A phenylalanine near the N terminus is the most distinctive residue of this site, set in a loop beside a helical surface. The target is a rhodanese domain-containing protein from an Acidobacteriota bacterium, possibly just one domain of it, and the binder is an antibody Fv. All structures and binding effects here come from computation rather than measurement.

Target: MDFILSISGEELYEAISRGNDFVLADICPAESFKPGLIPGAINLPWSQISELAEQVITSKDAEIVVFSTNWDAGATVACTVELIEMGYTNVRFYIRELNHLIETSRKFESVFKSSQIVAA

Starting design: VH: EVQLVESGAEVKKPGSSVKVSCMASGGTRSLPNTSWVRQAPGQGLEWMGGIDSKEGETNYAQKFQGRVTITADASTSTVYMELSSLRSEDTAVYYCARELTLQIEGSDRVMMEVWGQGTTVTVSS VL: QSALTQPASLSGSPGQSITISCSGSSSDIGDDSYVSWYQQHPGKAPKLIIYDMFISFSGVSDRLSGSKSGTTASLTISGLQAEDEADYYCSSDDDDDYFVFGGGTKLTVL

Here is the predicted structure of the unmutated complex.
């Protein structure tokens, strides 16, 4: 892969609205993560991504969208690069309007859930 | 934690050629795109060209077209830059850099994410 | 001459804010064209510090931010410190070349 790809707000809306099985990963610190704030999202803290990613996301071809509720676009891109370096083949990042993501996730809560969550 | 290590300093005569190497180590990702950037003493940065080492495609700045050749050896994770017909004004530090390309809303944005330590090339009579 | 124009030098006092400009054509810095910023200390390789106006890379302080207005991009350093004394370069695409740097700005902290 020669490119690190973003996902647009429109693409994200469509993916969530279809109920696609993919991973929506919030890289904020674990202490900042609020379960249910963004229905369907999982926490994959940036400081622990190398330790946790393979436990949480077991398929290397899983579709993954990385974002941050604490608004850290640099960390979001860096985490995307790290996942690609670990061998994940379908990773994109979202660095646009967080409110759009929140509203979309809430609107489609009944149909969307991240597909590969490993219980702690 | 990718690192780029360049070959050692060179002293060359006008009219000759120089070939600088850039070896990548660390990380598990292929380094598909590598750029060469030079900096003359007391001057700014000047992009010379780059290569997509997976596809072998090259791009050269117009100023260097015809004098620069960039090649890659994937088996050793090494990229080479050769500059021919050297002149005294080619005296500079030559950097290799790993490109990172982000696609945001259909637009490509290129940046030089990781840099080698630089190779000093001196061209003197 | 460089397609991206930067002031040759700027200075500021510790604790102040300073802004480095990078001006280009609409094809170099326009609605869909963004710049990156590099910092270079004497004797060292350049270091990528900001991609676009949004993204700061690892090791970059919260004190640095980027912005864009029209065909001018700006790098702002707040709370100026001695370690900010360096050369700063913007970069972008070029119509004729794949990549281009601005002429560079020497920042002095007095």
């Amino acid at each position: 892969m020669d490119f690190i790809l973003s996902i647009s707000g429109e693409e994200l809306y469509e993916a969530i609205s279809r109920g696609n099985d993919f991973v929506l990963a919030d890289i904020c610190p674990a202490e900042s993560f609020k379960p249910g704030l963004i229905p369907g999202a999982i926490n994959l803290p940036w400081s622990q991504i190398s330790e946790l990613a393979e436990q949480v996301i077991t398929s290397k071809d899983a579709e993954i969208v990385v974002f941050s509720t604490n608004w850290d676009a640099g960390a979001t891109v860096a985490c995307t690069v790290e996942l690609i370096e670990m061998g994940y083949t379908n990773v994109r990042f979202y660095i646009r309007e967080l409110n759009h993501l929140i509203e979309t996730s809430r609107k489609f809560e009944s149909v969307f859930k991240s597909s590969q969550i490993v219980a702690a | 934690e990718v690192q780029l290590v360049e070959s050692g300093a060179e002293v060359k005569k006008p009219g000759s050629s120089v070939k600088v190497s850039c070896m990548a180590s660390g990380g598990t990702r292929s380094l598909p795109n590598t750029s060469w950037v030079r900096q003359a003493p007391g001057q700014g940065l000047e992009w010379m060209g780059g290569i997509d080492s997976k596809e072998g495609e090259t791009n050269y700045a117009q100023k260097f077209q015809g004098r620069v050749t960039i090649t890659a050896d994937a088996s050793t994770s090494t990229v080479y830059m050769e500059l021919s017909s050297l002149r005294s004004e080619d005296t500079a530090v030559y950097y290799c850099a790993r490109e990172l390309t982000l696609q945001i809303e259909g637009s490509d944005r290129v940046m030089m994410e990781v840099w080698g330590q630089g190779t000093t090339v001196t061209v003197s009579s | 001459q460089s397609a991206l124009t930067q002031p040759a030098s700027l200075s500021g006092s510790p604790g102040q804010s300073i802004t480095i400009s990078c001006s280009g054509s609409s094809s170099d810095i326009g609605d869909d064209s963004y710049v990156s910023w590099y910092q270079q200390h004497p004797g060292k390789a350049p270091k990528l510090i900001i991609y676009d106006m949004f993204i700061s890379f690892s090791g970059v302080s919260d004190r640095l931010s980027g912005s864009k207005s029209g065909t001018t991009a700006s790098l702002t350093i707040s709370g100026l410190q001695a370690e900010d004394e360096a050369d700063y370069y913007c970069s972008s695409d070029d119509d004729d070349d794949y990549f281009v740097f601005g002429g560079g700005t020497k920042l002095t902290v007095l």

Numbering is sequential along each chain. Initially, CDR-H3 runs along target residues F3 to S6, pairing backbone to backbone, while heavy-chain R98 and E105 form salt bridges with target E85 and R96, respectively.

## Trial 1: heavy-chain T101G

T101G is predicted to boost binding greatly and becomes the running best. The threonine in CDR-H3 rests against target F3. Glycine gives up that contact but keeps the backbone hydrogen bond to target I4. Heavy-chain E99 and V110 now reach target M1, and V110 also meets F3, so removing the side chain probably lets its neighbours settle closer.

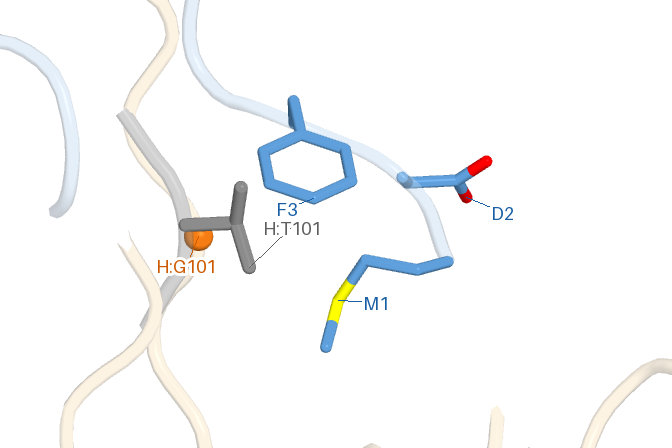
Heavy-chain T101G near target M1, D2 and F3, with the old side chain gray, the new one orange and target residues blue. Only one of the repeated predictions is pictured each time, with dashes for its possible hydrogen bonds; a bond that most other predictions lack is treated as absent in the text.

## Trial 2: heavy-chain D52Y

With D52Y, predicted binding is essentially unchanged, and the running best stands. The CDR-H2 aspartate hydrogen-bonds to the backbone of target M1, whereas tyrosine finds no stable contact. That bond appears dispensable.

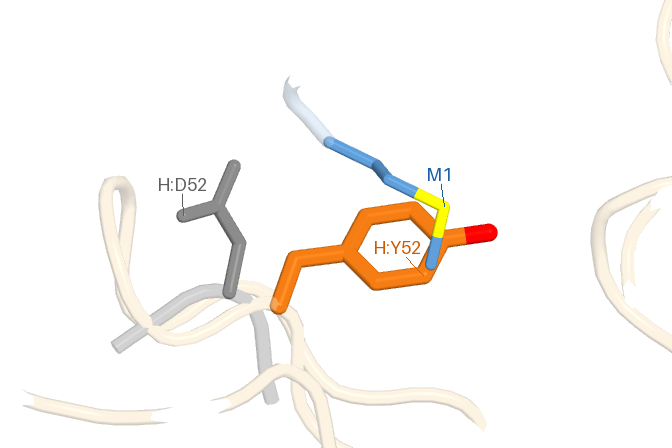
Heavy-chain D52Y beside target M1.

## Trial 3: heavy-chain R109W

R109W ranks about level with the running best and is not kept. Both side chains only graze target F3, suggesting that this CDR-H3 position is peripheral. Light-chain F57 gains a contact with target A73, while light-chain S58 loses one with target W46.

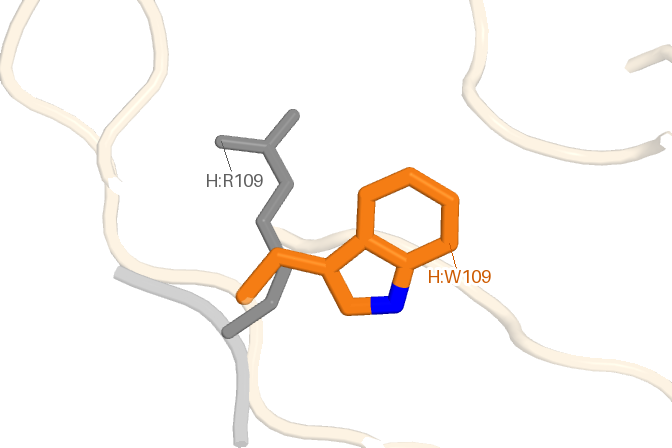
Heavy-chain R109W, with no target residue near enough to draw.

## Trial 4: heavy-chain E99V

Predicted binding is stronger with E99V, which joins T101G in the running best. Both glutamate and valine lie against target M1, but a small nonpolar group plausibly suits methionine better than a carboxylate, which prefers water. Further along CDR-H3, E105 picks up a contact with target S8.

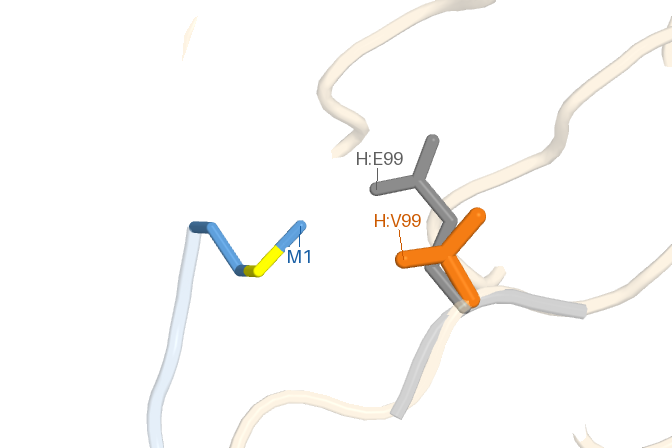
Heavy-chain E99V beside target M1.

## Trial 5: heavy-chain G101H

G101H is predicted to diminish binding, so glycine stays. Histidine keeps the backbone bond to target I4 and adds contacts with target M1 and F3. However, heavy-chain N33, V99 and V110 all lose M1, as though the ring were wedging them away.

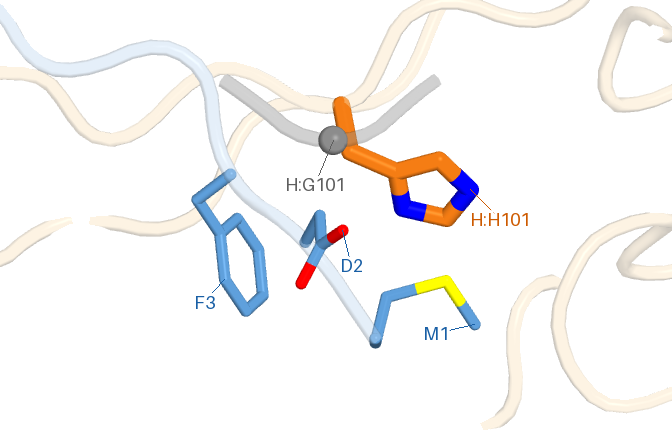
Heavy-chain G101H near target M1, D2 and F3.

## Trial 6: heavy-chain E105W

E105W ranks lower than the running best and is dropped. Tryptophan retains the backbone hydrogen bond to target S6 and lies against target I95 and R96, but forfeits glutamate's S8 contact and salt bridge with R96. Heavy-chain I104 also loses target S6. Aromatic bulk seems a poor substitute for the charge pair.

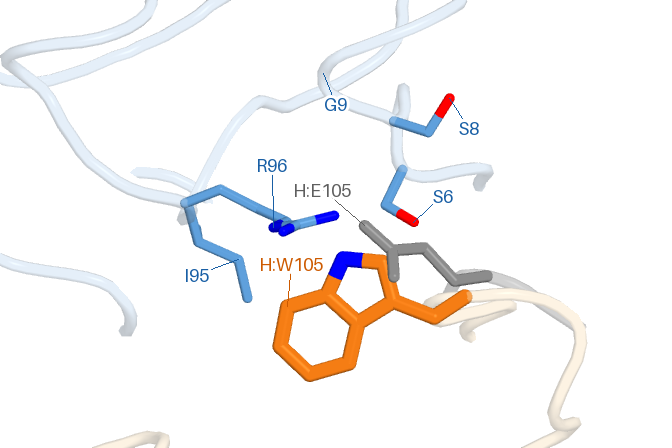
Heavy-chain E105W among target S6, S8, G9, I95 and R96.

## Trial 7: heavy-chain G101P

Predicted binding is weaker with G101P, which is set aside. Proline touches target M1 and F3, and the backbone bond to I4 survives. Heavy-chain V99 and V110 lose M1, and heavy-chain L102 loses target V77. Light-chain F54 and F57 gain target R96 and G74, respectively, but this apparently fails to offset the crowding.

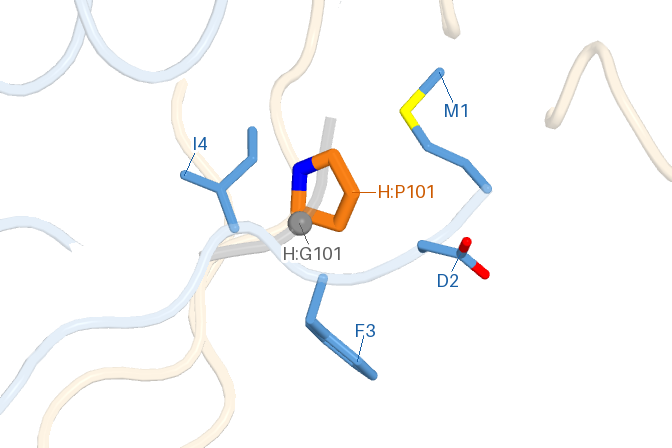
Heavy-chain G101P beside target M1, D2, F3 and I4.

## Trial 8: heavy-chain R98K

R98K makes little difference to predicted binding, and arginine is retained. Lysine merely brushes target V81 and E85, without arginine's salt bridge to E85. Heavy-chain N33 and L100 also lose target M1 and I4, respectively. The contacts do not explain why these losses cost so little.

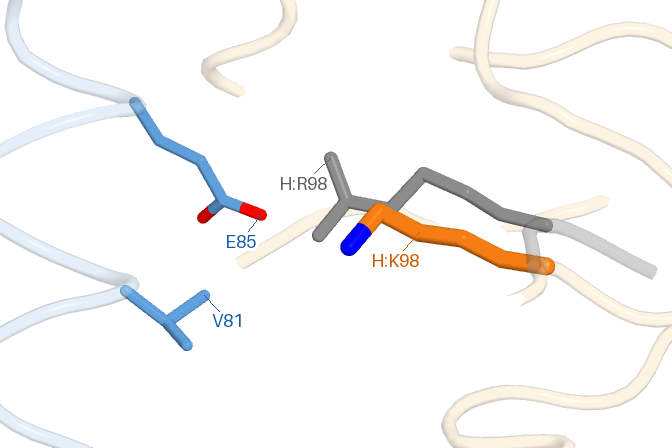
Heavy-chain R98K near target V81 and E85.

## Trial 9: heavy-chain Q103F

The Q103F design ranks lower and goes no further. Phenylalanine preserves glutamine's backbone bonds to target I4 and S6 and its contact with L5, but loses F3. Heavy-chain I104 and E105 both let go of target S6, and E105 also loses S8. The rigid ring may unsettle the adjoining stretch of CDR-H3.

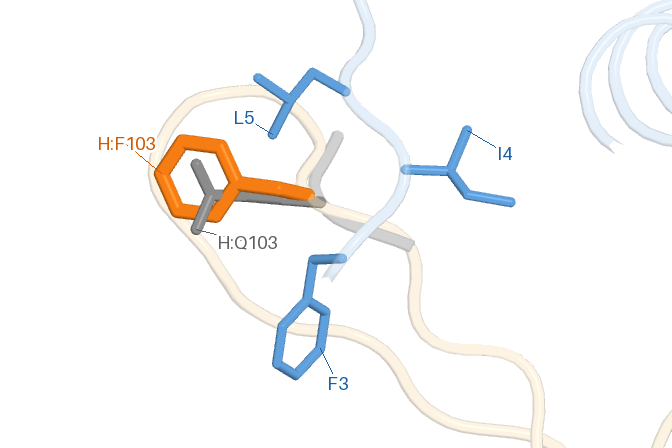
Heavy-chain Q103F alongside target F3, I4 and L5.

## Trial 10: heavy-chain L100M

L100M is predicted to diminish binding, leaving the running best unchanged. Leucine spans target I4 and the helix residue V81, while methionine touches only I4. Heavy-chain E105 also loses target S8. Leucine's branched shape likely fills this hydrophobic gap better.

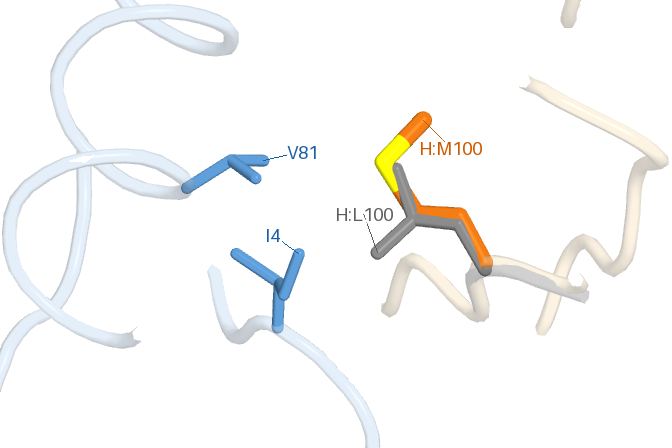
Heavy-chain L100M with target I4 and V81.

## Trial 11: heavy-chain E105D

Predicted binding holds about steady with E105D, which is not carried forward. Aspartate keeps the salt bridge with target R96 and the backbone bond to S6, though not the S8 contact. Heavy-chain I104 loses target S6, and heavy-chain R109 approaches the like-charged R96. Set beside E105W, this suggests that charge matters more than length.

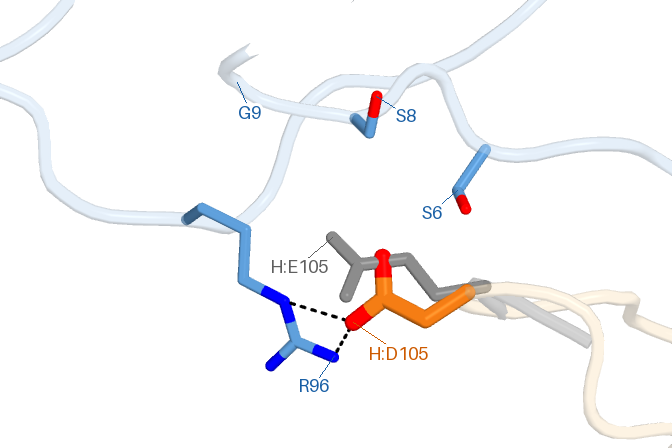
Heavy-chain E105D near target S6, S8, G9 and R96.

## Trial 12: heavy-chain E113D

E113D ranks lower, so glutamate remains. The shorter side chain ends a close approach to the like-charged target E85, which might seem helpful. Yet heavy-chain L100 loses target I4 and V81, and heavy-chain N33 loses target M1. Glutamate may help position CDR-H3 from its base.

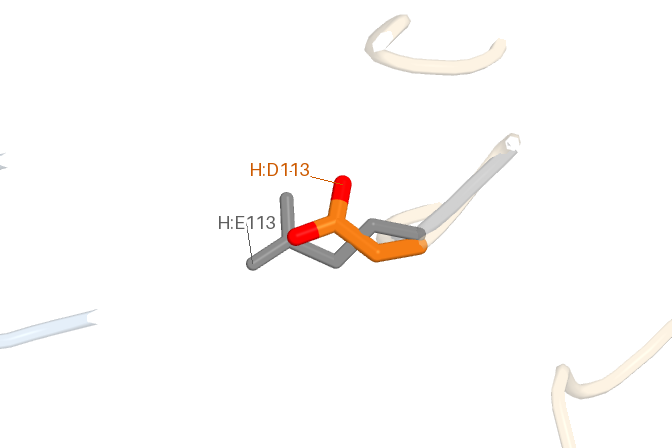
Heavy-chain E113D, with the old binder overlaid on the new pose and no target residue near enough to draw.

## Trial 13: light-chain F54S

F54S leaves predicted binding much the same and is not adopted. The CDR-L2 phenylalanine only skims target A73, and serine makes no lasting contact, so the ring probably contributes little. Heavy-chain L100 and L102 both lose target I4, and the contacts leave unclear why that is tolerated.

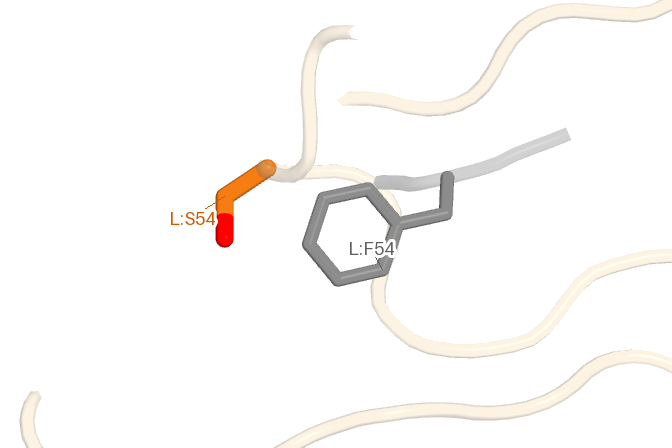
Light-chain F54S, with the old binder overlaid on the new pose and no target residue near enough to draw.

## Trial 14: heavy-chain G101L

With G101L, predicted binding is weaker, and glycine is kept. Leucine holds the backbone bond to target I4 and contacts target M1 and F3, while light-chain F54 gains target I95. But heavy-chain V99 loses M1, and V110 loses both M1 and F3. Like threonine, histidine and proline, leucine seems to take up room its neighbours use better.

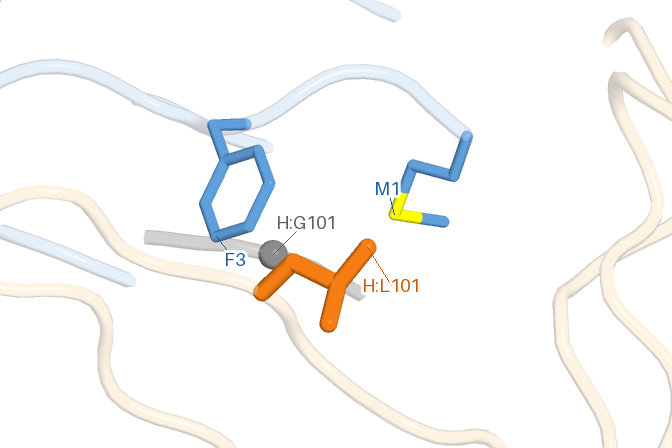
Heavy-chain G101L beside target M1 and F3.

## Trial 15: heavy-chain I104L

I104L is predicted to diminish binding and is discarded. Isoleucine sits against target S6 and F93, whereas leucine meets I95 instead. Heavy-chain E105 loses its S6 hydrogen bond and S8 contact, although it packs more closely with target R96 and light-chain F54 gains I95. Moving the branch point apparently shifts this part of the loop.

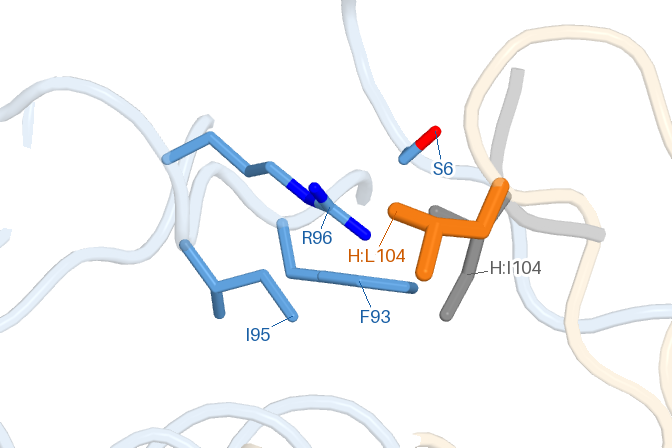
Heavy-chain I104L among target S6, F93, I95 and R96.

## What the target wants

The overall best design carries heavy-chain E99V/T101G. It ranks far higher than the start, and its interface is predicted with confidence.

Final design: VH: EVQLVESGAEVKKPGSSVKVSCMASGGTRSLPNTSWVRQAPGQGLEWMGGIDSKEGETNYAQKFQGRVTITADASTSTVYMELSSLRSEDTAVYYCARVLGLQIEGSDRVMMEVWGQGTTVTVSS VL: QSALTQPASLSGSPGQSITISCSGSSSDIGDDSYVSWYQQHPGKAPKLIIYDMFISFSGVSDRLSGSKSGTTASLTISGLQAEDEADYYCSSDDDDDYFVFGGGTKLTVL

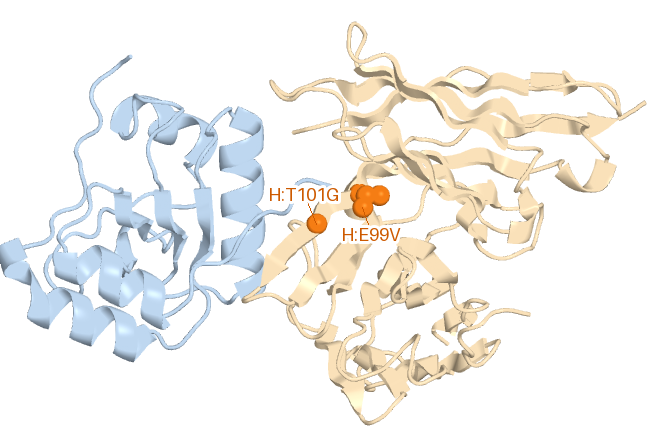
The final complex, with the target pale blue, the binder pale orange and side chains that differ from the start as orange spheres.

The predictions favor a CDR-H3 whose backbone pairs with target I4 and S6 through heavy-chain positions 101 and 103. They prefer glycine at 101, apparently leaving room for heavy-chain V99 and V110 to meet the target's N terminus, and valine over glutamate at 99. Heavy-chain L100, L102 and I104 supply branched hydrophobic side chains against target I4, V77, V81 and F93. Glutamine suits heavy-chain 103, and either acidic residue suits 105, opposite target R96.

Heavy-chain 52, 98 and 109 and light-chain 54 each tolerate the replacement tried. On the heavy chain, the predictions argue against a side chain at 101, aromatics at 103 or 105, methionine at 100, leucine at 104 and a shorter acid at 113.